# Substitutions in a minibinder against TsaE

The target is the bacterial tRNA threonylcarbamoyladenosine biosynthesis protein TsaE.

Target sequence: MKATEEKLSSKAQRVLSKSAEASVELGMALAQGLKPGDVVAFFGEIGSGKTTVIRGVCRGLGSEDIVSSPTFTLINEYSARVPIYHFDFYRIETRDEIWQLGCEEYFYGDGICLIEWAEIVEDILPSERIEIHLNNLYAEGKENTREIRIFRP

Starting binder sequence: RKKTREEKEKAFEEFRERYAEAAEEAYERFAAAGVDFEFNDEGFLEFLLELWASSHFAEYLEELDQ

Co-folded model of the target and the binder:
């Protein structure tokens, strides 16, 4: 937590999203800069808006699929000009589960990977990636606001 | 003959100008949708501009070599 915040404060681009629509627009803008093989890693607690940004990315890439978090299926594939692989590692408890998925085949493949709960697999993420860190501001009474920080490590 | 690092950097600076209008339009959409840049609008738009340009730059360089 503290080490992550320290890294983010020195290099990240920070904005506040005040609605789901704003988060979708940010996702759509990010999509314009993605190419086959790109990896986008999402970090943040439940309710931080990760899947909302992912819906924006998928829409920006031209997908018409219904986007939902694959918490139980672990991987969803969406159709676009380039395949989109949507991961959710929330329920992963062991390294053997990660190895069984064959994650590196996806991460180093020709599709676009959108990864929720990326901290669970951070040690095997490609060094060339985009990181998106989201926080809610409930403690500050801002129920619809999300802090979003974007950077390339 | 292949381009030097300096020649590639100059070409990238020229290429990224193609995205300046799109970045300004994106800024307007973000503001309308409720994005608050907290006085970091230049930094964030610069990040998007670089991101968008870099995703297509290799193809641009190949076209220049033809």
């Amino acid at each position: 937590m503290k080490a992550t915040e320290e890294k983010l404060s020195s290099k990240a681009q920070r904005v506040l999203s005040k609605s789901a629509e704003a988060s979708v627009e940010l996702g759509m803008a990010l999509a314009q800069g993605l190419k086959p093989g790109d990896v986008v890693a999402f970090f943040g607690e439940i309710g931080s808006g990760k899947t909302t940004v992912i819906r924006g990315v998928c829409r920006g890439l031209g997908s018409e699929d219904i986007v939902s978090s694959p918490t139980f299926t672990l991987i969803n594939e969406y159709s676009a000009r380039v395949p989109i692989y949507h991961f959710d590692f929330y329920r992963i408890e062991t390294r053997d589960e990660i190895w069984q998925l064959g994650c590196e085949e996806y991460f180093y493949g020709d599709g676009i990977c959108l990864i929720e709960w990326a901290e669970i697999v951070e040690d095997i993420l490609p060094s060339e990636r985009i990181e998106i860190h989201l926080n809610n501001l409930y403690a500050e009474g801002k129920e619809n606001t999300r802090e979003i920080r974007i950077f390339r490590p | 003959r292949k381009k030097t690092r300096e020649e590639k950097e100059k070409a990238f600076e020229e290429f990224r100008e193609r995205y300046a209008e799109a970045a300004e339009e994106a800024y307007e959409r973000f503001a309308a949708a409720g994005v608050d840049f907290e006085f970091n609008d230049e930094g964030f738009l610069e990040f998007l501009l670089e991101l968008w340009a870099s995703s297509h730059f290799a193809e641009y360089l190949e076209e220049l070599d033809q």

Every structure and binding outcome here comes from computation, with nothing measured experimentally.

## Step 1. Binder position 30

The first substitution is F to L at position 30, in the binder's first helix, where phenylalanine rests against target E25, L26 and A29. It is predicted to improve binding and is carried forward. Leucine touches the same three residues, although a few contacts elsewhere disappear. An aliphatic side chain may fit this face of the target helix better than a rigid ring.

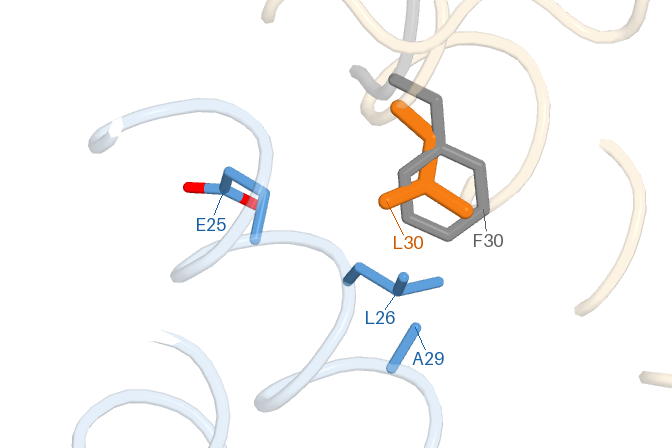
F to L at position 30 beside target E25, L26 and A29, with the old side chain gray, the new one orange and target residues blue. Dashes in these pictures mark polar contacts in a single prediction; only those that persist from model to model count as bonds in the text.

## Step 2. Binder position 36

Next comes D to E at position 36. This loop aspartate forms a backbone-to-backbone hydrogen bond with target L16 and a salt bridge with target K18. The substitution is computed to be unfavorable, so aspartate stays. Glutamate keeps both interactions and also lies against K18, leaving the setback unexplained by contacts.

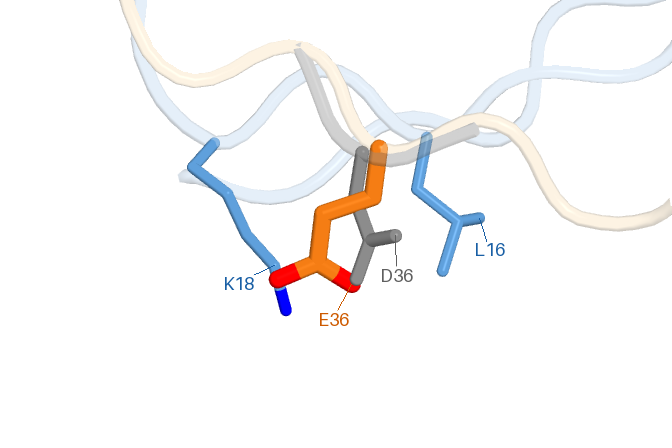
D to E at position 36, with target L16 and K18.

## Step 3. Binder position 38

E to R at position 38 reverses the charge of a loop residue that pairs with target R14 and leans on target L16. Predicted binding is essentially unchanged, and glutamate is retained. Arginine loses both contacts and sits near the like charge of target K18. Meanwhile, binder F39 reaches target L16 and binder N40 hydrogen-bonds to target Q13, which may compensate.

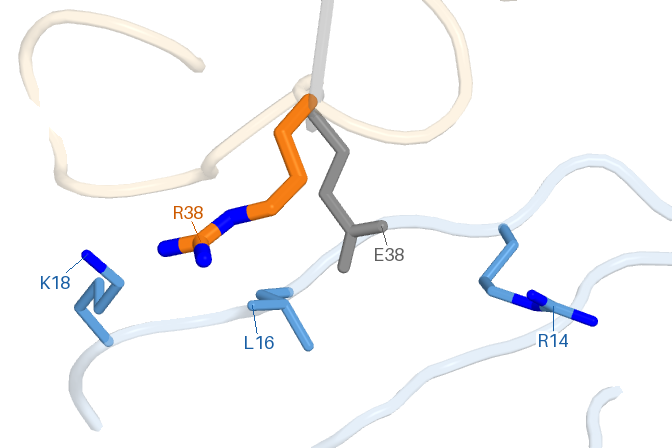
E to R at position 38, with target R14, L16 and K18.

## Step 4. Binder position 51

In the second helix, L to F at position 51 replaces a leucine touching target L30, G33 and R152. The result is computed to be favorable and becomes the best design so far. Phenylalanine keeps those neighbors and adds target I130, while binder F47 gains contact with target L30. The larger side chain probably fills this mostly nonpolar patch more completely.

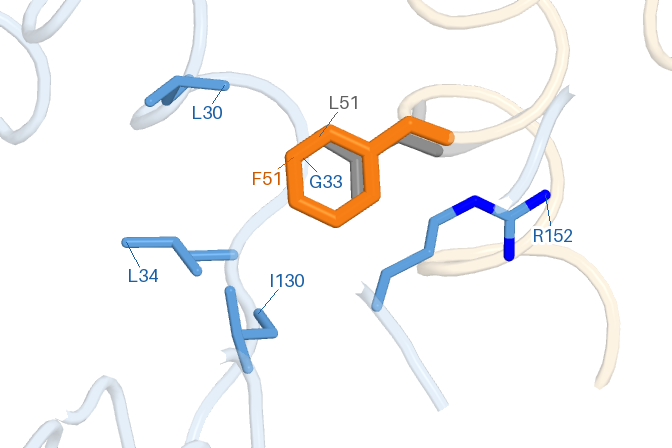
L to F at position 51, with target L30, G33, L34, I130 and R152.

## Step 5. Binder position 36

D to E at position 36 is now tried with binder F51 present. The aspartate bonds to the backbone of target L16 and lies against target K18, forming a salt bridge. Again the substitution is predicted to impair binding and is dropped. Its local contacts persist, but binder E38 trades its salt bridge to target R14 for other contacts with that residue, and binder F47 loses some packing. The shorter acid may better suit the loop's geometry.

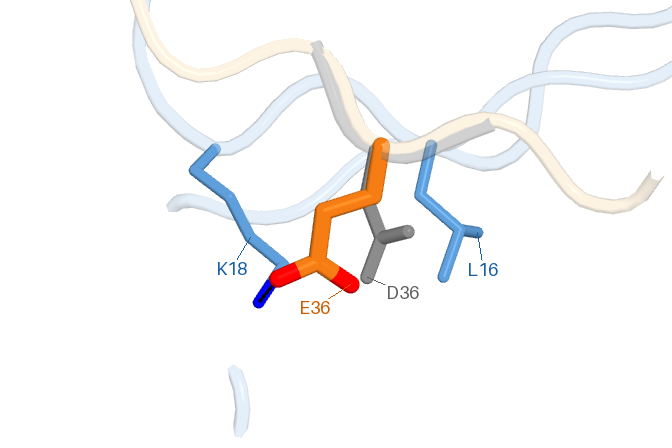
D to E at position 36, beside target L16 and K18.

## Step 6. Binder position 54

S to L at position 54 enlarges a residue that only grazes target R152. This is computed to be unfavorable, and serine remains. Leucine settles against R152, but binder F47 loses its hold on target L30 and R152. The new contact may come at the expense of more useful ones.

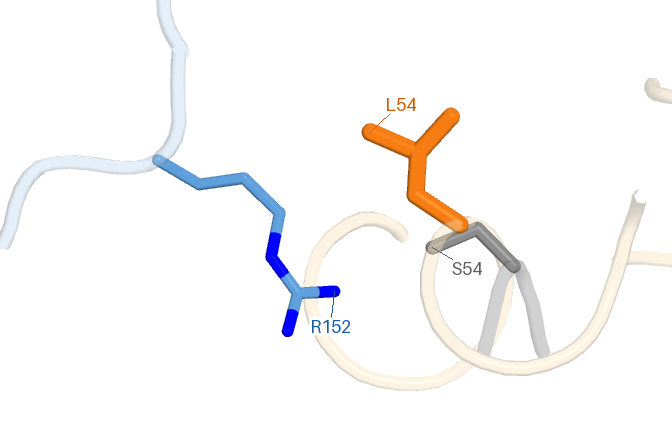
S to L at position 54, with target R152.

## Step 7. Binder position 37

F to A at position 37 removes a ring in the loop that rests on target V15. The substitution is predicted to impair binding and is not kept. Alanine hardly reaches V15, and binder F47 also loses contacts. Covering this valine probably takes more nonpolar bulk than a methyl group offers.

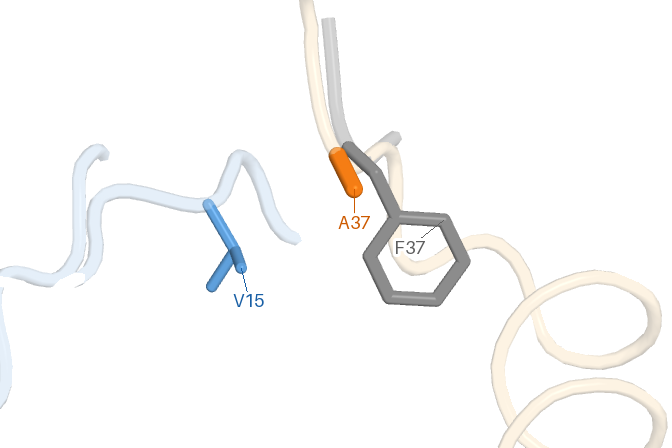
F to A at position 37, with target V15.

## Step 8. Binder position 52

W to F at position 52 replaces a tryptophan that touches target A29 and Q32 and hydrogen-bonds to the A29 backbone. The computed effect is neutral, so the best design so far stands. Phenylalanine preserves the packing but cannot donate the hydrogen bond, suggesting that this bond adds little.

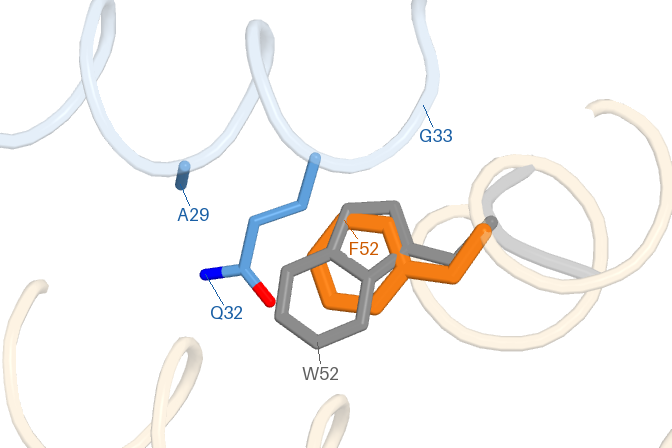
W to F at position 52, with target A29, Q32 and G33.

## Step 9. Binder positions 40, 44 and 51

This step combines N to G at position 40, F to R at position 44 and F to A at position 51. Beforehand, N40 touches target L8, F44 meets target Q13 and V15, and F51 covers target L30, G33, I130 and R152.

The combination is computed to be strongly unfavorable and is discarded. The binder shifts on the target, with G40 and R44 making no lasting contact and A51 merely brushing target R152. Losing two rings from the interface is a plausible cause, though the three effects cannot be separated.

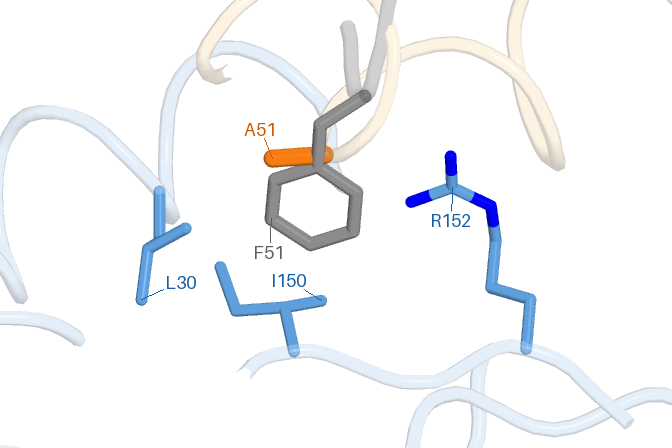
F to A at position 51, with the old binder overlaid on the new pose beside target L30, I150 and R152.

## Step 10. Binder positions 46, 47 and 50

Here E to R at position 46 accompanies F to L at position 47 and E to Y at position 50. Binder E46 skims target S10, F47 contacts target Q13, L30, I150 and R152, and E50 hydrogen-bonds to target S10 while pairing with target R152.

Together they are predicted to impair binding severely, and none is kept. R46 has no stable partner, L47 retains only target Q13, and Y50 rests on target R152 without either polar interaction. Reduced packing and the missing salt bridge could both contribute.

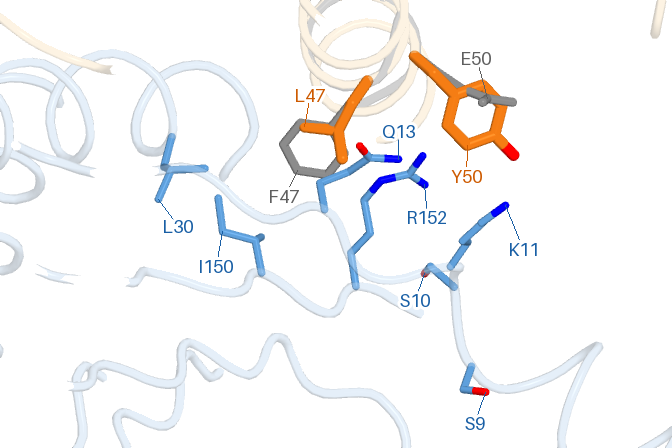
F to L at position 47 and E to Y at position 50, with target residues including S10, Q13, L30, I150 and R152.

## Step 11. Binder position 55

S to G at position 55 removes a side chain that sits against target G33 and hydrogen-bonds to its backbone. Predicted binding holds about level, and serine stays. Glycine only brushes target G33 and K35, while binder H56 gains a hydrogen bond to the target Q32 backbone. In this particular design, neighboring contacts may cover the loss.

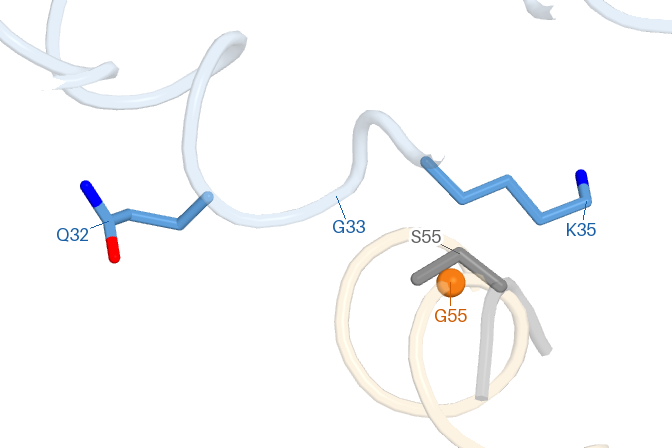
S to G at position 55, with target Q32, G33 and K35.

## Step 12. Binder position 62

E to R at position 62 reverses a charge that has no persistent contact with the target. The computation shows no appreciable change, and the substitution is left out. Arginine finds no partner either, so this position probably lies too far from the target to matter much.

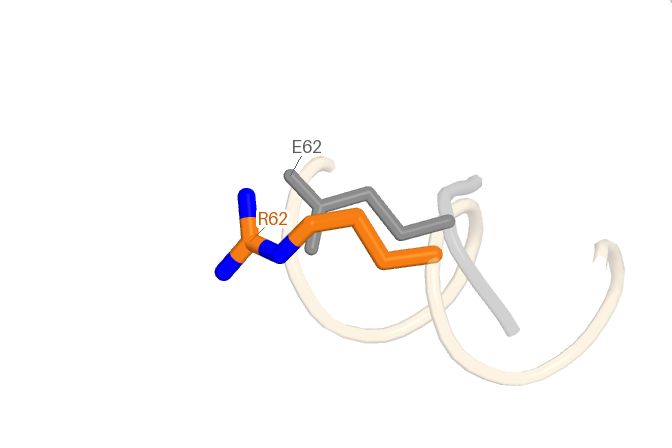
E to R at position 62, with no target residue near enough to draw.

## Step 13. Binder position 30

L to M at position 30 exchanges the leucine lying against target E25, L26 and A29. The two designs are predicted to bind about equally, and leucine is kept. Methionine touches the same residues, supporting the idea that this site suits an aliphatic chain, whether branched or not.

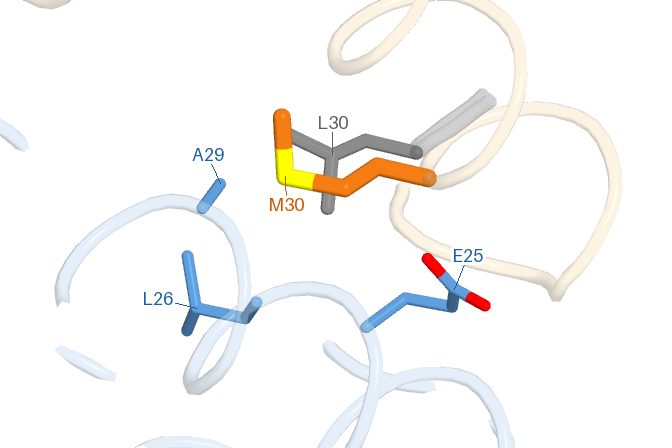
L to M at position 30, with target E25, L26 and A29.

## Step 14. Binder position 46

E to R at position 46, where glutamate lightly touches target S10, is now tried alone. It is computed to be neutral and is not adopted. Arginine makes no lasting target contact. The large loss in step 10 therefore probably involves position 47, position 50 or both.

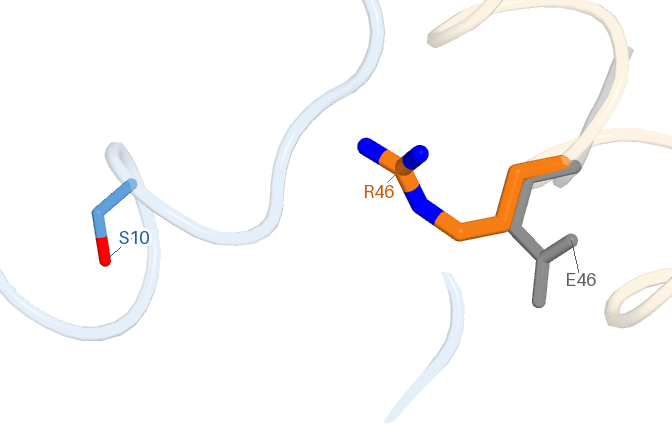
E to R at position 46, with target S10.

## Step 15. Binder position 48

L to A at position 48 shortens a leucine in glancing contact with target A29. This is predicted to impair binding greatly, so leucine remains. The altered binder cannot be placed reliably on the target, which so faint a contact does not explain. Leucine may instead support the binder's own fold or brace neighboring aromatic residues.

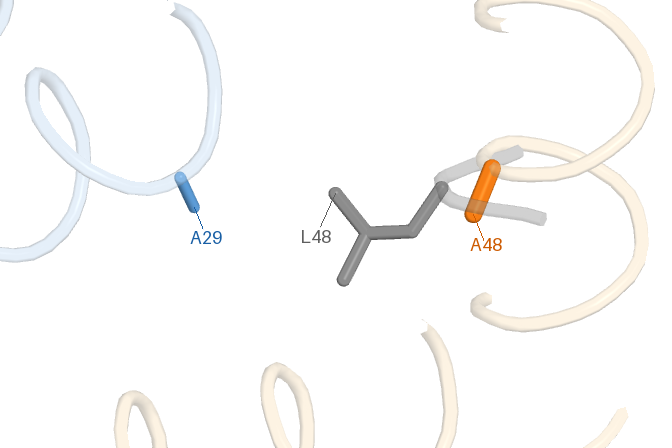
L to A at position 48, with target A29.

## Step 16. Binder position 38

E to N at position 38 replaces the glutamate that pairs with target R14 and rests on target L16. The outcome is computed to be unfavorable, and glutamate stays. Asparagine holds neither contact. Since arginine also loses the salt bridge in step 3 without a net penalty, charge alone is an unlikely explanation, and side-chain length may matter.

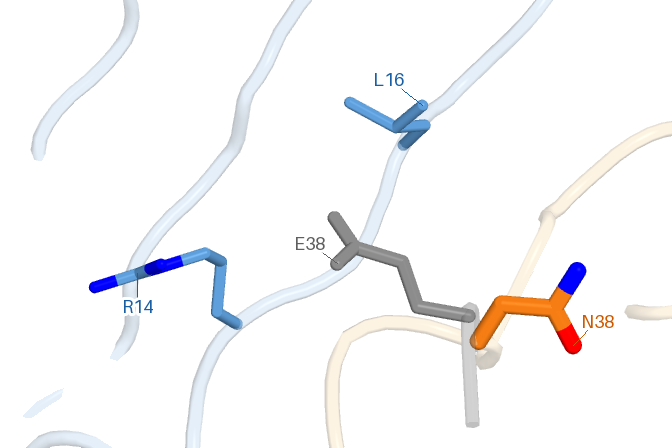
E to N at position 38, with target R14 and L16.

## Step 17. Binder position 40

N to I at position 40 alters a loop residue touching target L8. Isoleucine is predicted to impair binding and is set aside. Although more hydrophobic, it keeps no regular contact with the target. Its branch close to the backbone may disfavor a loop shape that asparagine allows.

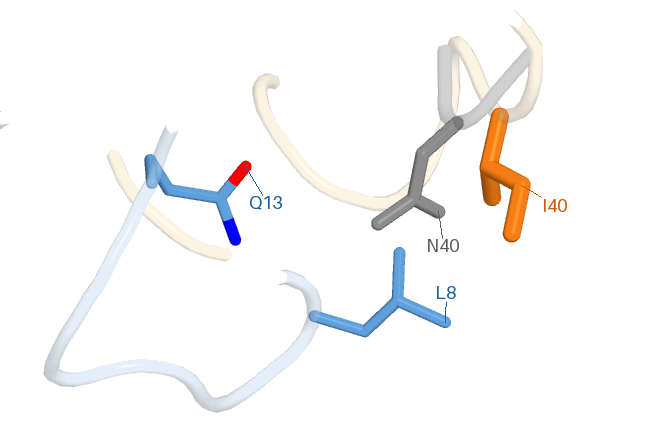
N to I at position 40, with target L8 and Q13.

## Step 18. Binder positions 21, 29 and 52

This step joins E to K at position 21, R to Y at position 29 and W to F at position 52. Binder E21 has no consistent target contact, R29 grazes target E25, and W52 touches target A29 and Q32, with a hydrogen bond to the A29 backbone.

The set is computed to be favorable, and all three are carried forward. K21 still lacks a partner, Y29 only skims target E25, and F52 keeps the packing without the hydrogen bond. Binder S55 gains contact with target K35, while binder F47 loses target L30. These contacts offer no clear explanation. The substitution at position 52 is neutral alone in step 8, so the gain presumably needs at least one of the others.

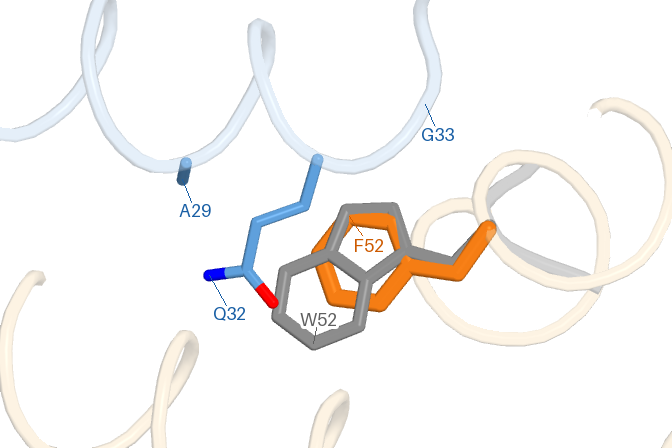
W to F at position 52, beside target A29, Q32 and G33.

## Step 19. Binder position 55

S to G at position 55 is tried on the updated design, where serine lies against target G33 and K35. This time it is predicted to impair binding sharply, and serine is retained. Glycine makes only faint contact with target G33, K35 and R152. Binder A33, F44 and F47 each lose some packing, despite new hydrogen bonds from binder F51 and H56.

One possible reason for the contrast with step 11 is that binder W52 steadied this part of the helix through its hydrogen bond, making serine dispensable. Positions 21 and 29 also differ, however, so this remains an inference.

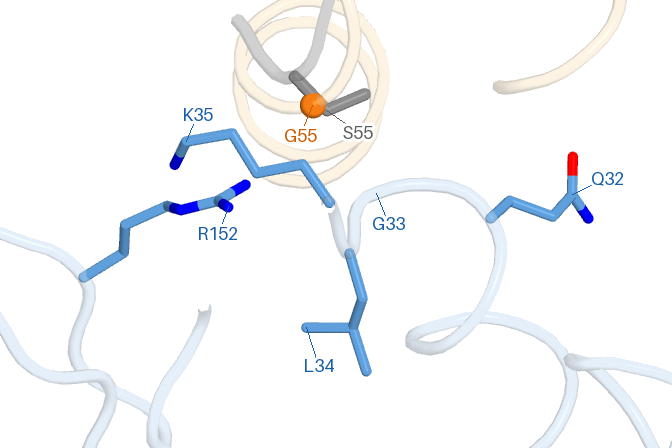
S to G at position 55, with target Q32, G33, L34, K35 and R152.

## The resulting design

The best design overall comes from step 18 and is predicted to bind far better than the starting one. It carries E to K at position 21, R to Y at position 29, F to L at position 30, L to F at position 51 and W to F at position 52.

Final binder sequence: RKKTREEKEKAFEEFRERYAKAAEEAYEYLAAAGVDFEFNDEGFLEFLLEFFASSHFAEYLEELDQ

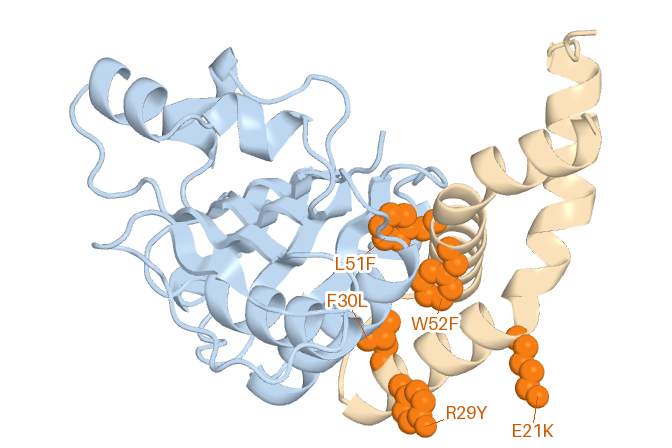
The final complex, with the target pale blue, the binder pale orange and side chains that differ from the start shown as orange spheres.

## What TsaE wants from a binder

The predictions favor nonpolar side chains matched to each patch. Binder position 30 suits leucine or methionine against target E25, L26 and A29, whereas position 51 prefers phenylalanine, which reaches target I130. Position 37 favors a ring over alanine on target V15, and position 52 accepts tryptophan or phenylalanine. Binder F44 and F47 cover target Q13 and I150, and binder E50 pairs with target R152. These three appear worth keeping, although each is changed only in combination.

In the binder's loop, the predictions favor aspartate at position 36 beside target L16 and K18, a long polar residue at 38, and asparagine at 40. In the second helix, they favor leucine at 48 despite its slight target contact, and serine at 54 and 55. They argue against stripping the interface rings, trimming position 48 to alanine, placing leucine at 54, or assuming that glycine at 55 is harmless because one design tolerates it.